Q: What are the two starting sequences?
Target, ribosomal protein L7Ae/L30e/S12e/Gadd45 domain-containing protein from a Tissierellia bacterium: MNSGEVWKTKVLSLLGFAAKSGNLVTGSFAVDRALKEGSIDLLLFSEETSKKTIASFLHQRDLPSAVLTDSATMSKLTGVSNRHVFAVKRGKLAEAMIKEISRR
Starting binder, a nanobody: QVQLVESGGGVVQTGDSLMLSCTVSGHTSRIYSRGWFRQTPRKQREFVAAIRGSDGSTIYGNSVKGRFTVSRDNAKNMVYLRMNSLKPEDTAVYFCAVGKLFQDLTTDPDDFHYWGQGTQVTVSS

Structure prediction before any mutation:
């Protein structure tokens, strides 16, 4: 039993809201650009994201980061398919997600 | 950017104890996992031990379970490995490593994003 699943459920709910409200950047190329522009507060990855890709983004910016769930579930929640890397824009949703990750 | 420096390696005898230390500096916030790996010239890097920074839960490699203890001091940004009952097969370069991705505690070296240069431990028969 994974005691950390509660935080994932809460963050996944907020991910859907971030997508609907225009607060989510999706896809490696778009996230890379958004990081350079500087208004990203949180990085999120699918379970299928290669570990080298994750490390590359982590070394780019020192931001809160997490692996959430499989790509299919993330696609369903966000409305975009075949994406593994996501970024949440600065704002209330990012703050809420970061608090859940920080709690555990 | 995170820097790691190991210390405490050396030459010891079979049955001896040794304590390795790792100083972590730089951007040290959000370090979720801390671990030790070891490498011999002829083998792949072997997982030794890891500890979760938040609650102190630990995982050990099968070859060291019961003999080695991993610990940390979050306030001092230190990671430790206490090695008891050392054997010649424990001879290796020992590396400290940390992970900055929030996830379950892992034994996979690819989940550790910053690595030290290593310290040699040699156990004589």
């Amino acid at each position: 039993m994974n005691s950390g699943e509660v935080w994932k459920t809460k963050v996944l709910s907020l991910l859907g809201f971030a997508a609907k409200s225009g607060n989510l950047v999706t896809g490696s190329f778009a996230v890379d650009r958004a990081l350079k522009e500087g208004s990203i507060d949180l990085l999120l990855f699918s379970e299928e994201t290669s570990k080298k890709t994750i490390a590359s983004f982590l070394h780019q910016r020192d931001l809160p980061s997490a692996v959430l769930t499989d790509s299919a579930t993330m696609s369903k929640l966000t409305g975009v398919s075949n994406r593994h890397v996501f970024a949440v824009k600065r704002g209330k949703l990012a703050e809420a997600m970061i608090k859940e990750i920080s709690r555990r | 950017q995170v820097q790691l420096v190991e210390s405490g390696g050396g030459v010891v005898q079979t049955g001896d104890s040794l304590m390795l230390s790792c100083t972590v500096s730089g951007h040290t916030s959000r370090i979720y996992s801390r671990g030790w790996f070891r490498q011999t010239p002829r083998k792949q890097r072997e997982f030794v031990a890891a500890i979760r920074g938040s609650d102190g839960s630990t995982i050990y490699g099968n070859s060291v379970k019961g003999r080695f203890t991993v610990s940390r001091d979050n306030a001092k940004n230190m990671v430790y490995l206490r090695m008891n009952s050392l054997k010649p097969e424990d001879t290796a370069v020992y590396f400290c490593a940390v992970g900055k991705l929030f996830q379950d505690l892992t034994t996979d070296p690819d989940d550790f994003h910053y690595w030290g240069q290593g310290t040699q431990v040699t156990v004589s028969s």

A: Both chains are numbered sequentially from their first residue, so the nanobody numbers follow no antibody scheme. Everything below, structures and outcomes alike, is computed; no assay has tested whether any of these designs binds.

Q: What does the site on the target look like?

A: It is a mostly nonpolar surface with charges around it. Target residues Phe45, Ile54, Ala55, Leu58, Ala66 and Val67 offer greasy contacts, as do Trp7 and Ile101. Lys51 and Arg104 are positive, and Asp62 is negative. In the starting model, the binder's CDR3 covers most of this: Leu101 and Phe102 lie on the nonpolar surface, Asp108 and Asp111 pair with Lys51, Lys100 pairs with Asp62, and His113 and Tyr114 sit near Leu58 and His59. From CDR1, Arg30 also reaches Asp62.

Q: The first round makes the replacement L101V in CDR3. How does it fare?

A: It is predicted to be helpful, and Val101 is carried forward. Leu101 touches Phe45, Ile54, Ser65, Ala66 and Val67, while the smaller Val101 keeps only Ser65 and Ala66. Elsewhere, the binder's Gln1 gains a hydrogen bond to the backbone of His59, and Lys100 now touches Leu58. The shorter contact list at position 101 does not explain the gain.

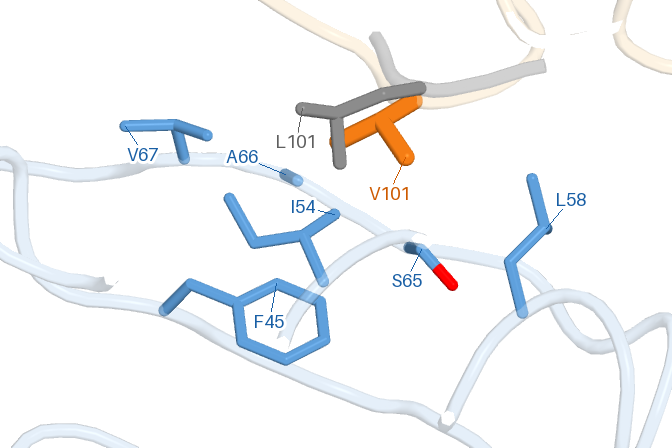
L101V on the binder, with the old side chain in gray, the new one in orange and target residues Phe45, Ile54, Leu58, Ser65, Ala66 and Val67 in blue. The close-ups each come from a single predicted structure, whose polar contacts are dashed; only those that persist from model to model count as bonds in the text.

Q: Next comes G53E/D111S, one replacement in CDR2 and one in CDR3. What happens?

A: The pair is predicted to be harmful, so the best design so far stays. Asp111 packs against Lys51 and forms a salt bridge with it; Ser111 has no lasting contact with the target. Asp108 loses its own salt bridge to Lys51 as well. Residue 53 touches nothing steadily before or after. Losing negative charge opposite Lys51 is a likely reason, though the round does not separate the two replacements.

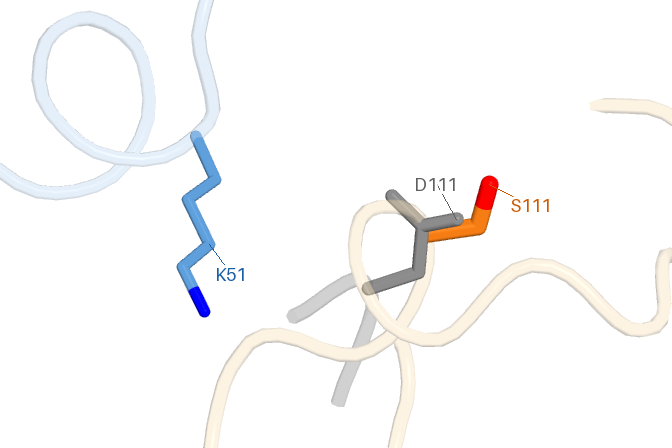
D111S on the binder, beside target residue Lys51.

Q: What if Asp111 keeps its charge but grows longer, in Y32L/D111E?

A: This combination is predicted to be very harmful, and it is dropped. Before it, Tyr32 in CDR1 only grazes Ser65 and Ile101, while Asp111 holds Lys51. Afterwards the model places neither new side chain reliably, so there are no contacts to compare. Glutamate has the same charge as aspartate, so charge alone does not account for the result, and the blame cannot be divided between the two positions.

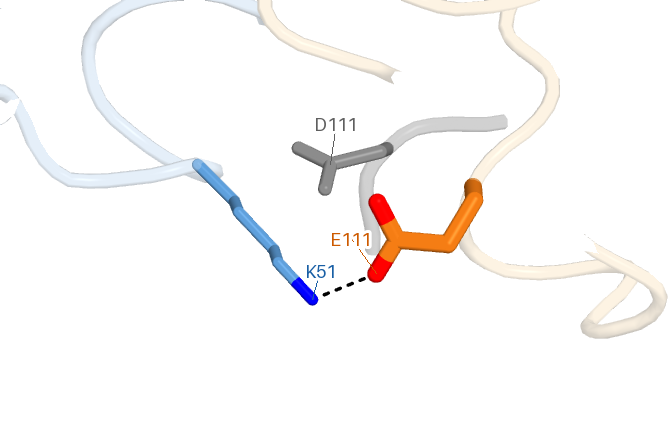
D111E on the binder, beside target residue Lys51.

Q: H113Q is a single replacement near the end of CDR3. Does the best design so far tolerate it?

A: No: it is predicted to be very harmful, and His113 stays. Both His113 and Gln113 pack against Leu58 here, so the direct contact looks unchanged. The one recorded loss is at a distance, where Arg30 no longer touches Leu63. Glutamine lacks histidine's aromatic ring, which may matter, but the contacts do not account for so large a drop.

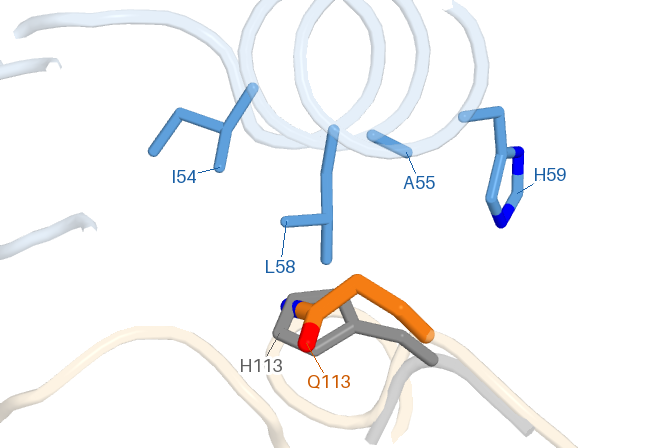
H113Q on the binder, with target residues Ile54, Ala55, Leu58 and His59.

Q: And S54P/D108H, which changes CDR2 and CDR3 together?

A: Harmful, by prediction, and not kept. Pro54 still packs against Arg104, as Ser54 does. The visible change is at 108, where Asp108 packs on Lys51 and pairs with its charge, while His108 makes no steady contact. The lost negative charge is the likelier cause, but the two replacements are not tested apart.

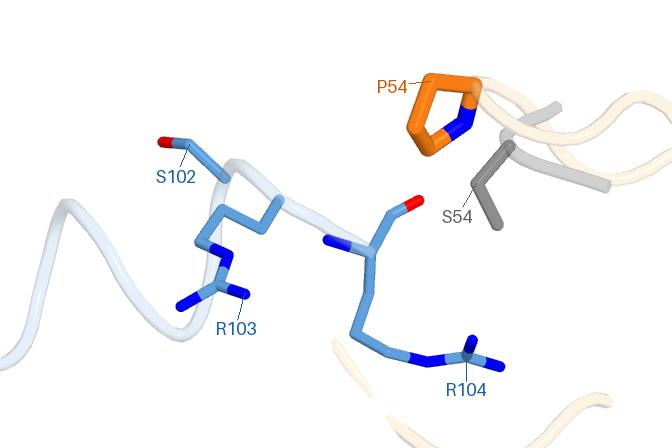
S54P on the binder, with target residues Ser102, Arg103 and Arg104.

Q: Position 101 comes up again, with V101P. Is another small nonpolar residue acceptable there?

A: Proline is predicted to be very harmful, so Val101 remains. Val101 rests on Ser65 and Ala66; with Pro101 the model gives no dependable placement, and its contacts cannot be read. Since proline is also small and nonpolar, those two properties are evidently not enough at this position.

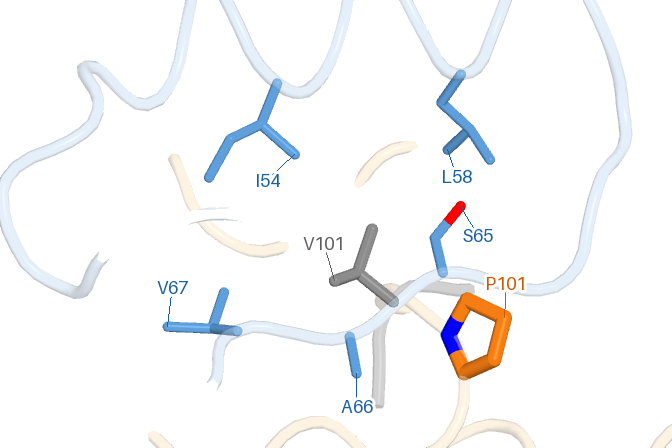
V101P laid onto the earlier design's pose, with target residues Ile54, Leu58, Ser65, Ala66 and Val67.

Q: How about K100H/D110Y, both in CDR3?

A: The pair is predicted to be harmful, and the best design so far is unchanged. Lys100 packs on Leu58 and makes a salt bridge with Asp62, whereas His100 keeps only a hydrogen bond to Asp62. Tyr110 still packs on Lys51, as Asp110 does. Weaker charge pairing at Asp62 may contribute, but Tyr110 could also be at fault.

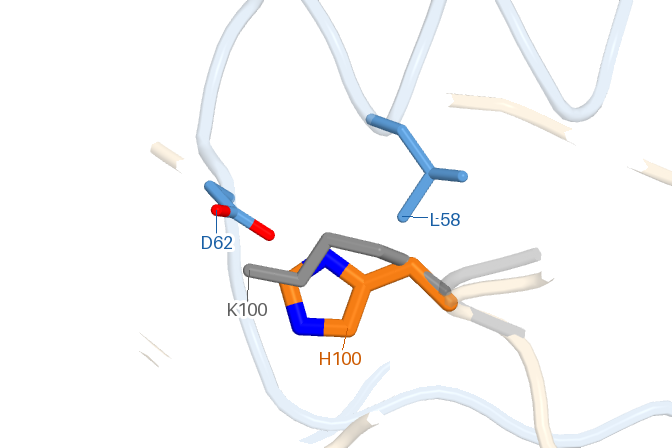
K100H on the binder, with target residues Leu58 and Asp62.

Q: G53R/S54Y/D110S puts two larger residues in CDR2 and a smaller one in CDR3. What is the outcome?

A: It is predicted to be very harmful, and none of the three is kept. Beforehand, Gly53 has no steady contact, Ser54 packs on Arg104 and Asp110 packs on Lys51. Afterwards, the model is too uncertain to place any of the new side chains. Added bulk and positive charge near Arg104 are plausible problems, but nothing here isolates them.

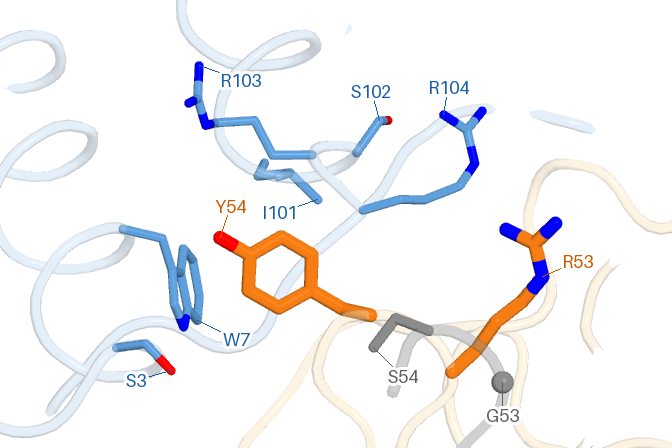
G53R and S54Y on the binder, with target residues Ser3, Trp7, Ile101, Ser102, Arg103 and Arg104.

Q: What does R30N/G99I do, with one replacement in CDR1 and one at the start of CDR3?

A: This pair is predicted to be helpful, and both replacements are carried forward. Arg30 has a salt bridge with Asp62 and a hydrogen bond to its backbone. Asn30 gives up the charge but still hydrogen-bonds to Asp62 and packs on Leu63 and Pro64. Residue 99 has no steady contact in either form. Val101 now also reaches Phe45 and Leu58. Asparagine may suffice because it is polar and Lys100 still supplies a positive charge to Asp62, yet the credit cannot be split.

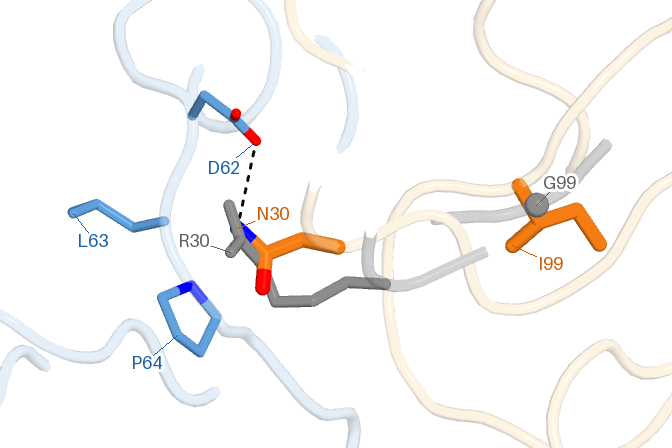
R30N and G99I on the binder, with target residues Asp62, Leu63 and Pro64.

Q: On that new background, can His113 become acidic, as H113E?

A: That is predicted to be very harmful, and His113 stays. It packs on Ala55 and Leu58, and its backbone hydrogen-bonds to His59. Glu113 keeps only Leu58. Asn30 also loses its hydrogen bond to Asp62, and Val101 loses Phe45. A negative charge probably suits this largely nonpolar spot poorly; like glutamine, glutamate also lacks the aromatic ring.

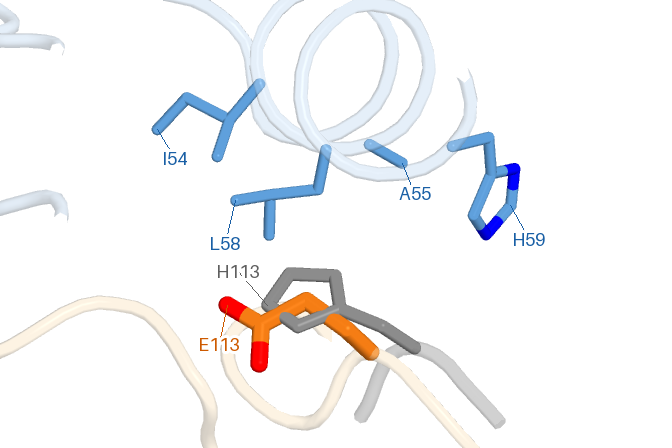
H113E on the binder, with target residues Ile54, Ala55, Leu58 and His59.

Q: Then R52E/F102I/D110E changes three residues at once. Better or worse?

A: The trio is predicted to be helpful and becomes the best design so far. Ile102 keeps every contact of Phe102: Trp7, Ala66, Ile101 and Arg104, plus backbone hydrogen bonds with Ser65 and Val67. Glu110 grazes Lys51 just as Asp110 does, and residue 52 has no steady contact before or after. Two hydrogen bonds elsewhere are lost, so the contacts do not explain the gain, and no single replacement can claim it.

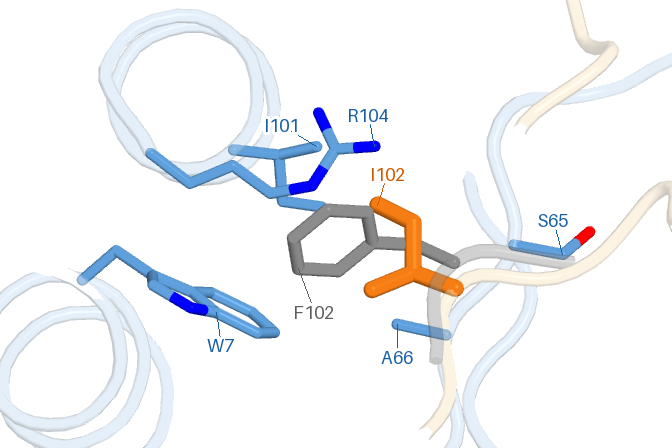
F102I on the binder, with target residues Trp7, Ser65, Ala66, Ile101 and Arg104.

Q: Does Tyr114 need its hydroxyl group? The replacement is Y114F.

A: Apparently not: Y114F is predicted to be harmless, with no real change either way, and the best design so far keeps Tyr114. Both residues pack on His59. The shared aromatic ring is probably what counts.

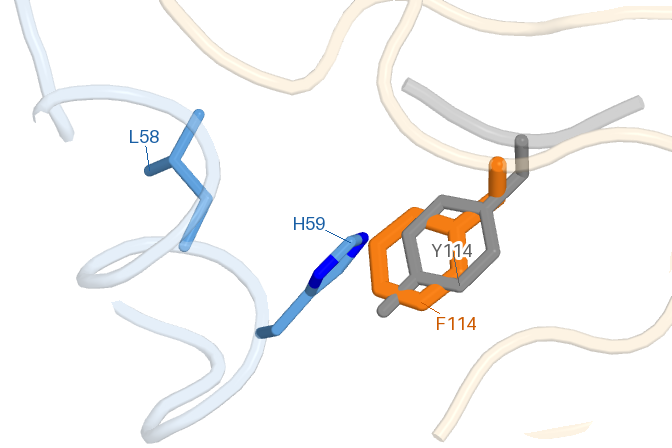
Y114F on the binder, with target residues Leu58 and His59.

Q: What about a nonpolar residue facing Lys51, in D111L?

A: It is predicted to be very harmful, so Asp111 stays. Asp111 packs on Lys51 and forms a salt bridge with it, while Leu111 has no trustworthy placement. Leucine is about as large as aspartate but carries no charge to pair with the lysine, which is the likely reason.

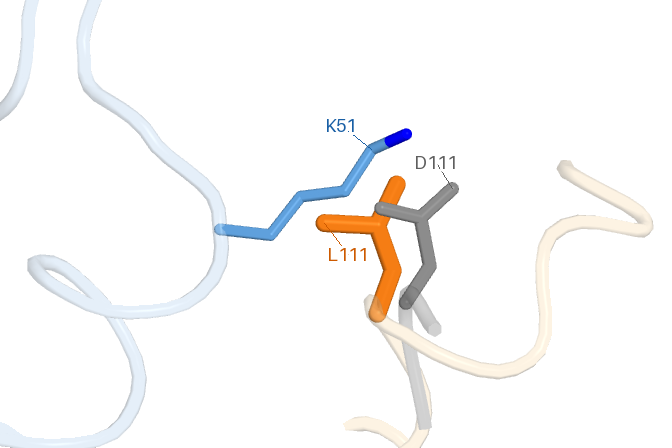
D111L on the binder, beside target residue Lys51.

Q: Y32L/K100Y/I102F spans CDR1 and CDR3. How does it compare?

A: It is predicted to be very harmful, and all three are dropped. Tyr32 packs on Arg104, Lys100 pairs with Asp62, and Ile102 covers Trp7, Ala66, Ile101 and Arg104. The new model is too unsure to show what replaces those contacts. Losing the positive charge at 100 is a reasonable suspect, but the round does not isolate it.

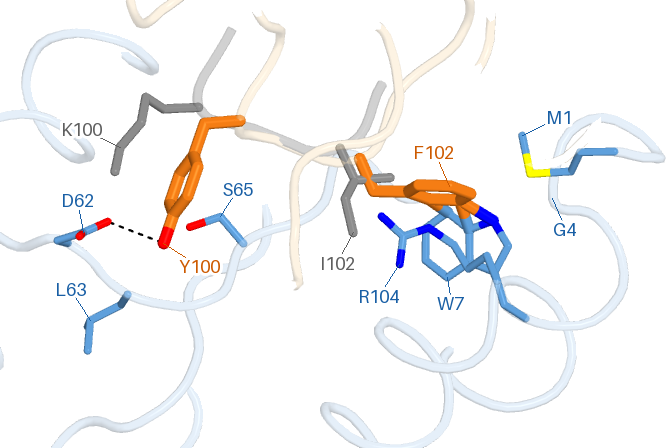
K100Y and I102F on the binder, with target residues Met1, Gly4, Trp7, Asp62, Leu63, Ser65 and Arg104.

Q: Can Ser54 in CDR2 lose its side chain, as S54G?

A: Yes, as far as the prediction goes: S54G is harmless, with no meaningful difference, and Ser54 is retained. Ser54 packs on Arg104 and Gly54 has no steady contact, so that small contact seems dispensable.

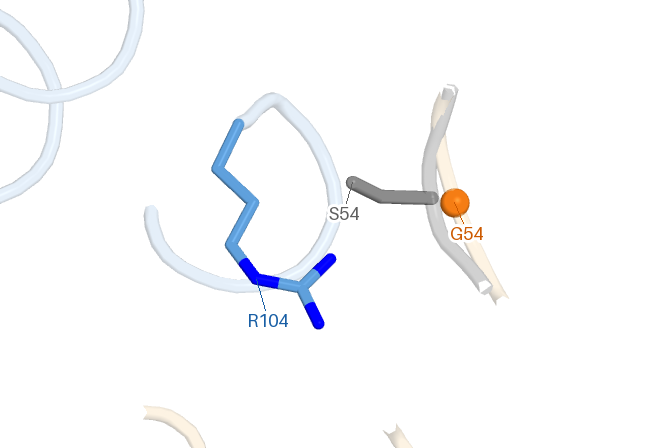
S54G on the binder, beside target residue Arg104.

Q: Does position 101 accept an aromatic residue, in V101Y?

A: It is predicted to be very harmful, and Val101 stays. By now Val101 touches Phe45, Ile54, Leu58, Ser65 and Ala66. Tyr101 cannot be placed with any confidence. Tyrosine is much larger and carries a polar hydroxyl, so it probably fits this nonpolar spot badly.

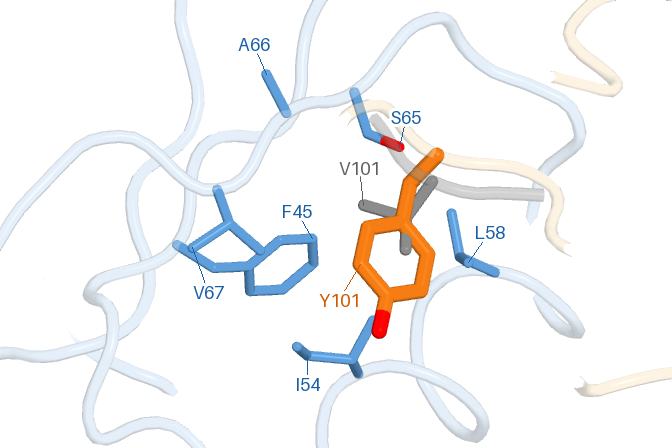
V101Y on the binder, with target residues Phe45, Ile54, Leu58, Ser65, Ala66 and Val67.

Q: And S54D/V101L, which brings leucine back at 101?

A: Very harmful, by prediction, and not adopted. Leu101 still meets Phe45, Ile54, Ser65 and Ala66, trading Leu58 for Val67. Asp54 only grazes Ser102 and Arg104. These modest shifts do not explain the size of the drop, and the two replacements are not separated.

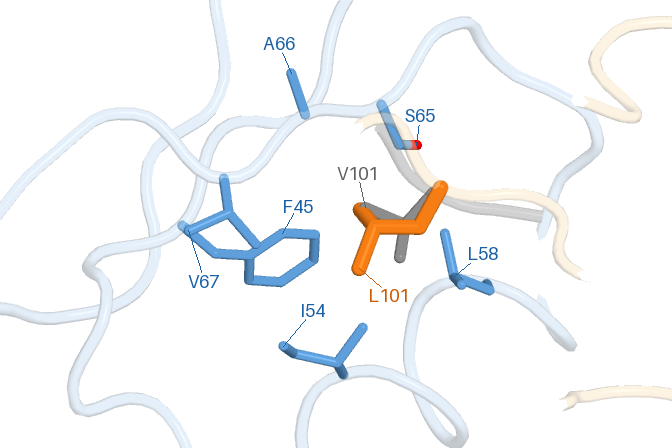
V101L on the binder, with target residues Phe45, Ile54, Leu58, Ser65, Ala66 and Val67.

Q: Would a large aromatic residue do better in CDR1, as N30F?

A: The replacement is predicted to be very harmful, so Asn30 stays. Asn30 hydrogen-bonds to Asp62 and packs on Leu63 and Pro64; Phe30 keeps only Pro64. A nonpolar ring cannot replace the hydrogen bond to Asp62, which probably matters here.

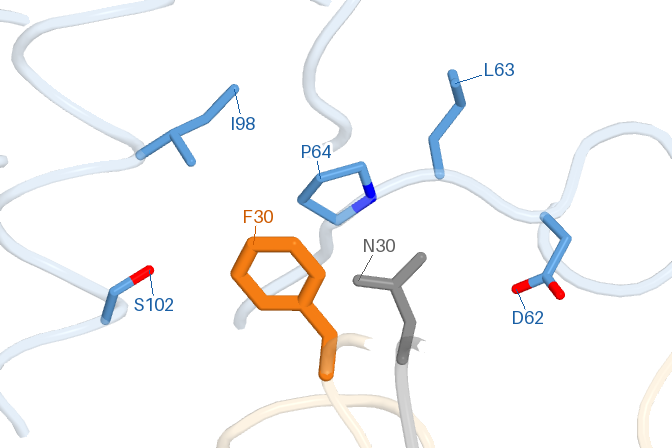
N30F on the binder, with target residues Asp62, Leu63, Pro64, Ile98 and Ser102.

Q: What happens with S29N/S54D?

A: The pair is predicted to be harmful, and the best design so far stands. Asn29 brushes Asp62 much as Ser29 does. Asp54 loses the packing on Arg104 and only skims Ser102. Despite its opposite charge, it shows no salt bridge to Arg104. Since Gly54 also loses that packing harmlessly, the lost contact alone is a poor explanation.

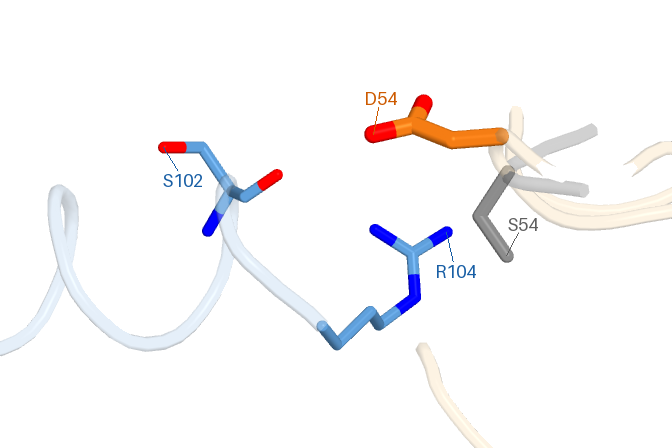
S54D on the binder, with target residues Ser102 and Arg104.

Q: Which design is the overall best?

A: It is the one reached with R52E/F102I/D110E, which also carries L101V and R30N/G99I. It is predicted to be far better than the start, with a confidently modelled interface.
Final binder: QVQLVESGGGVVQTGDSLMLSCTVSGHTSNIYSRGWFRQTPRKQREFVAAIEGSDGSTIYGNSVKGRFTVSRDNAKNMVYLRMNSLKPEDTAVYFCAVIKVIQDLTTDPEDFHYWGQGTQVTVSS

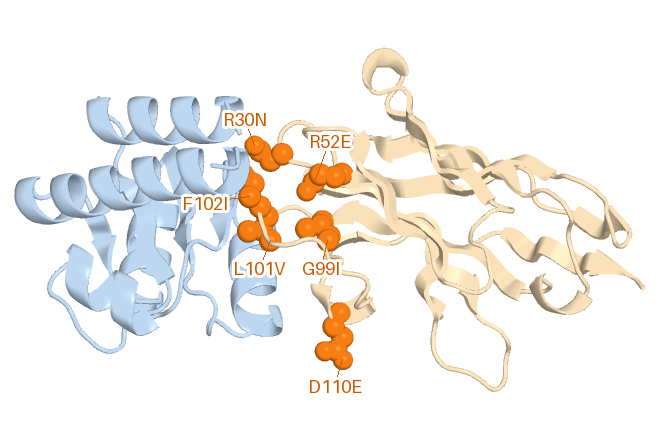
The whole final complex, with the target in pale blue, the binder in pale orange and the side chains that differ from the start as orange spheres.

Q: So what does this target want from a binder?

A: The predictions favor a CDR3 that carries most of the interface, with a compact nonpolar core. At 101, valine does best; proline and tyrosine are each strongly disfavored, and leucine is weaker than valine in the starting background. At 102, a nonpolar side chain should cover Trp7, Ala66 and Ile101; isoleucine keeps all of phenylalanine's contacts, though its own benefit is not isolated.

Around that core, charges should match. Aspartate at 111 suits Lys51: leucine is strongly disfavored, and the rounds with serine or glutamate also fare worse, though each includes a second replacement. Asp108 probably helps in the same way. Lysine at 100 suits Asp62, with histidine and tyrosine doing worse only in mixed rounds. At 30, a polar residue that hydrogen-bonds to Asp62 is favored over phenylalanine.

Histidine at 113 is worth keeping, since both glutamine and glutamate are strongly disfavored. An aromatic residue at 114 is enough, with or without the hydroxyl. Position 54 tolerates glycine, but aspartate and bulkier residues appear only in rounds that fare worse, so they are best avoided without a separate test.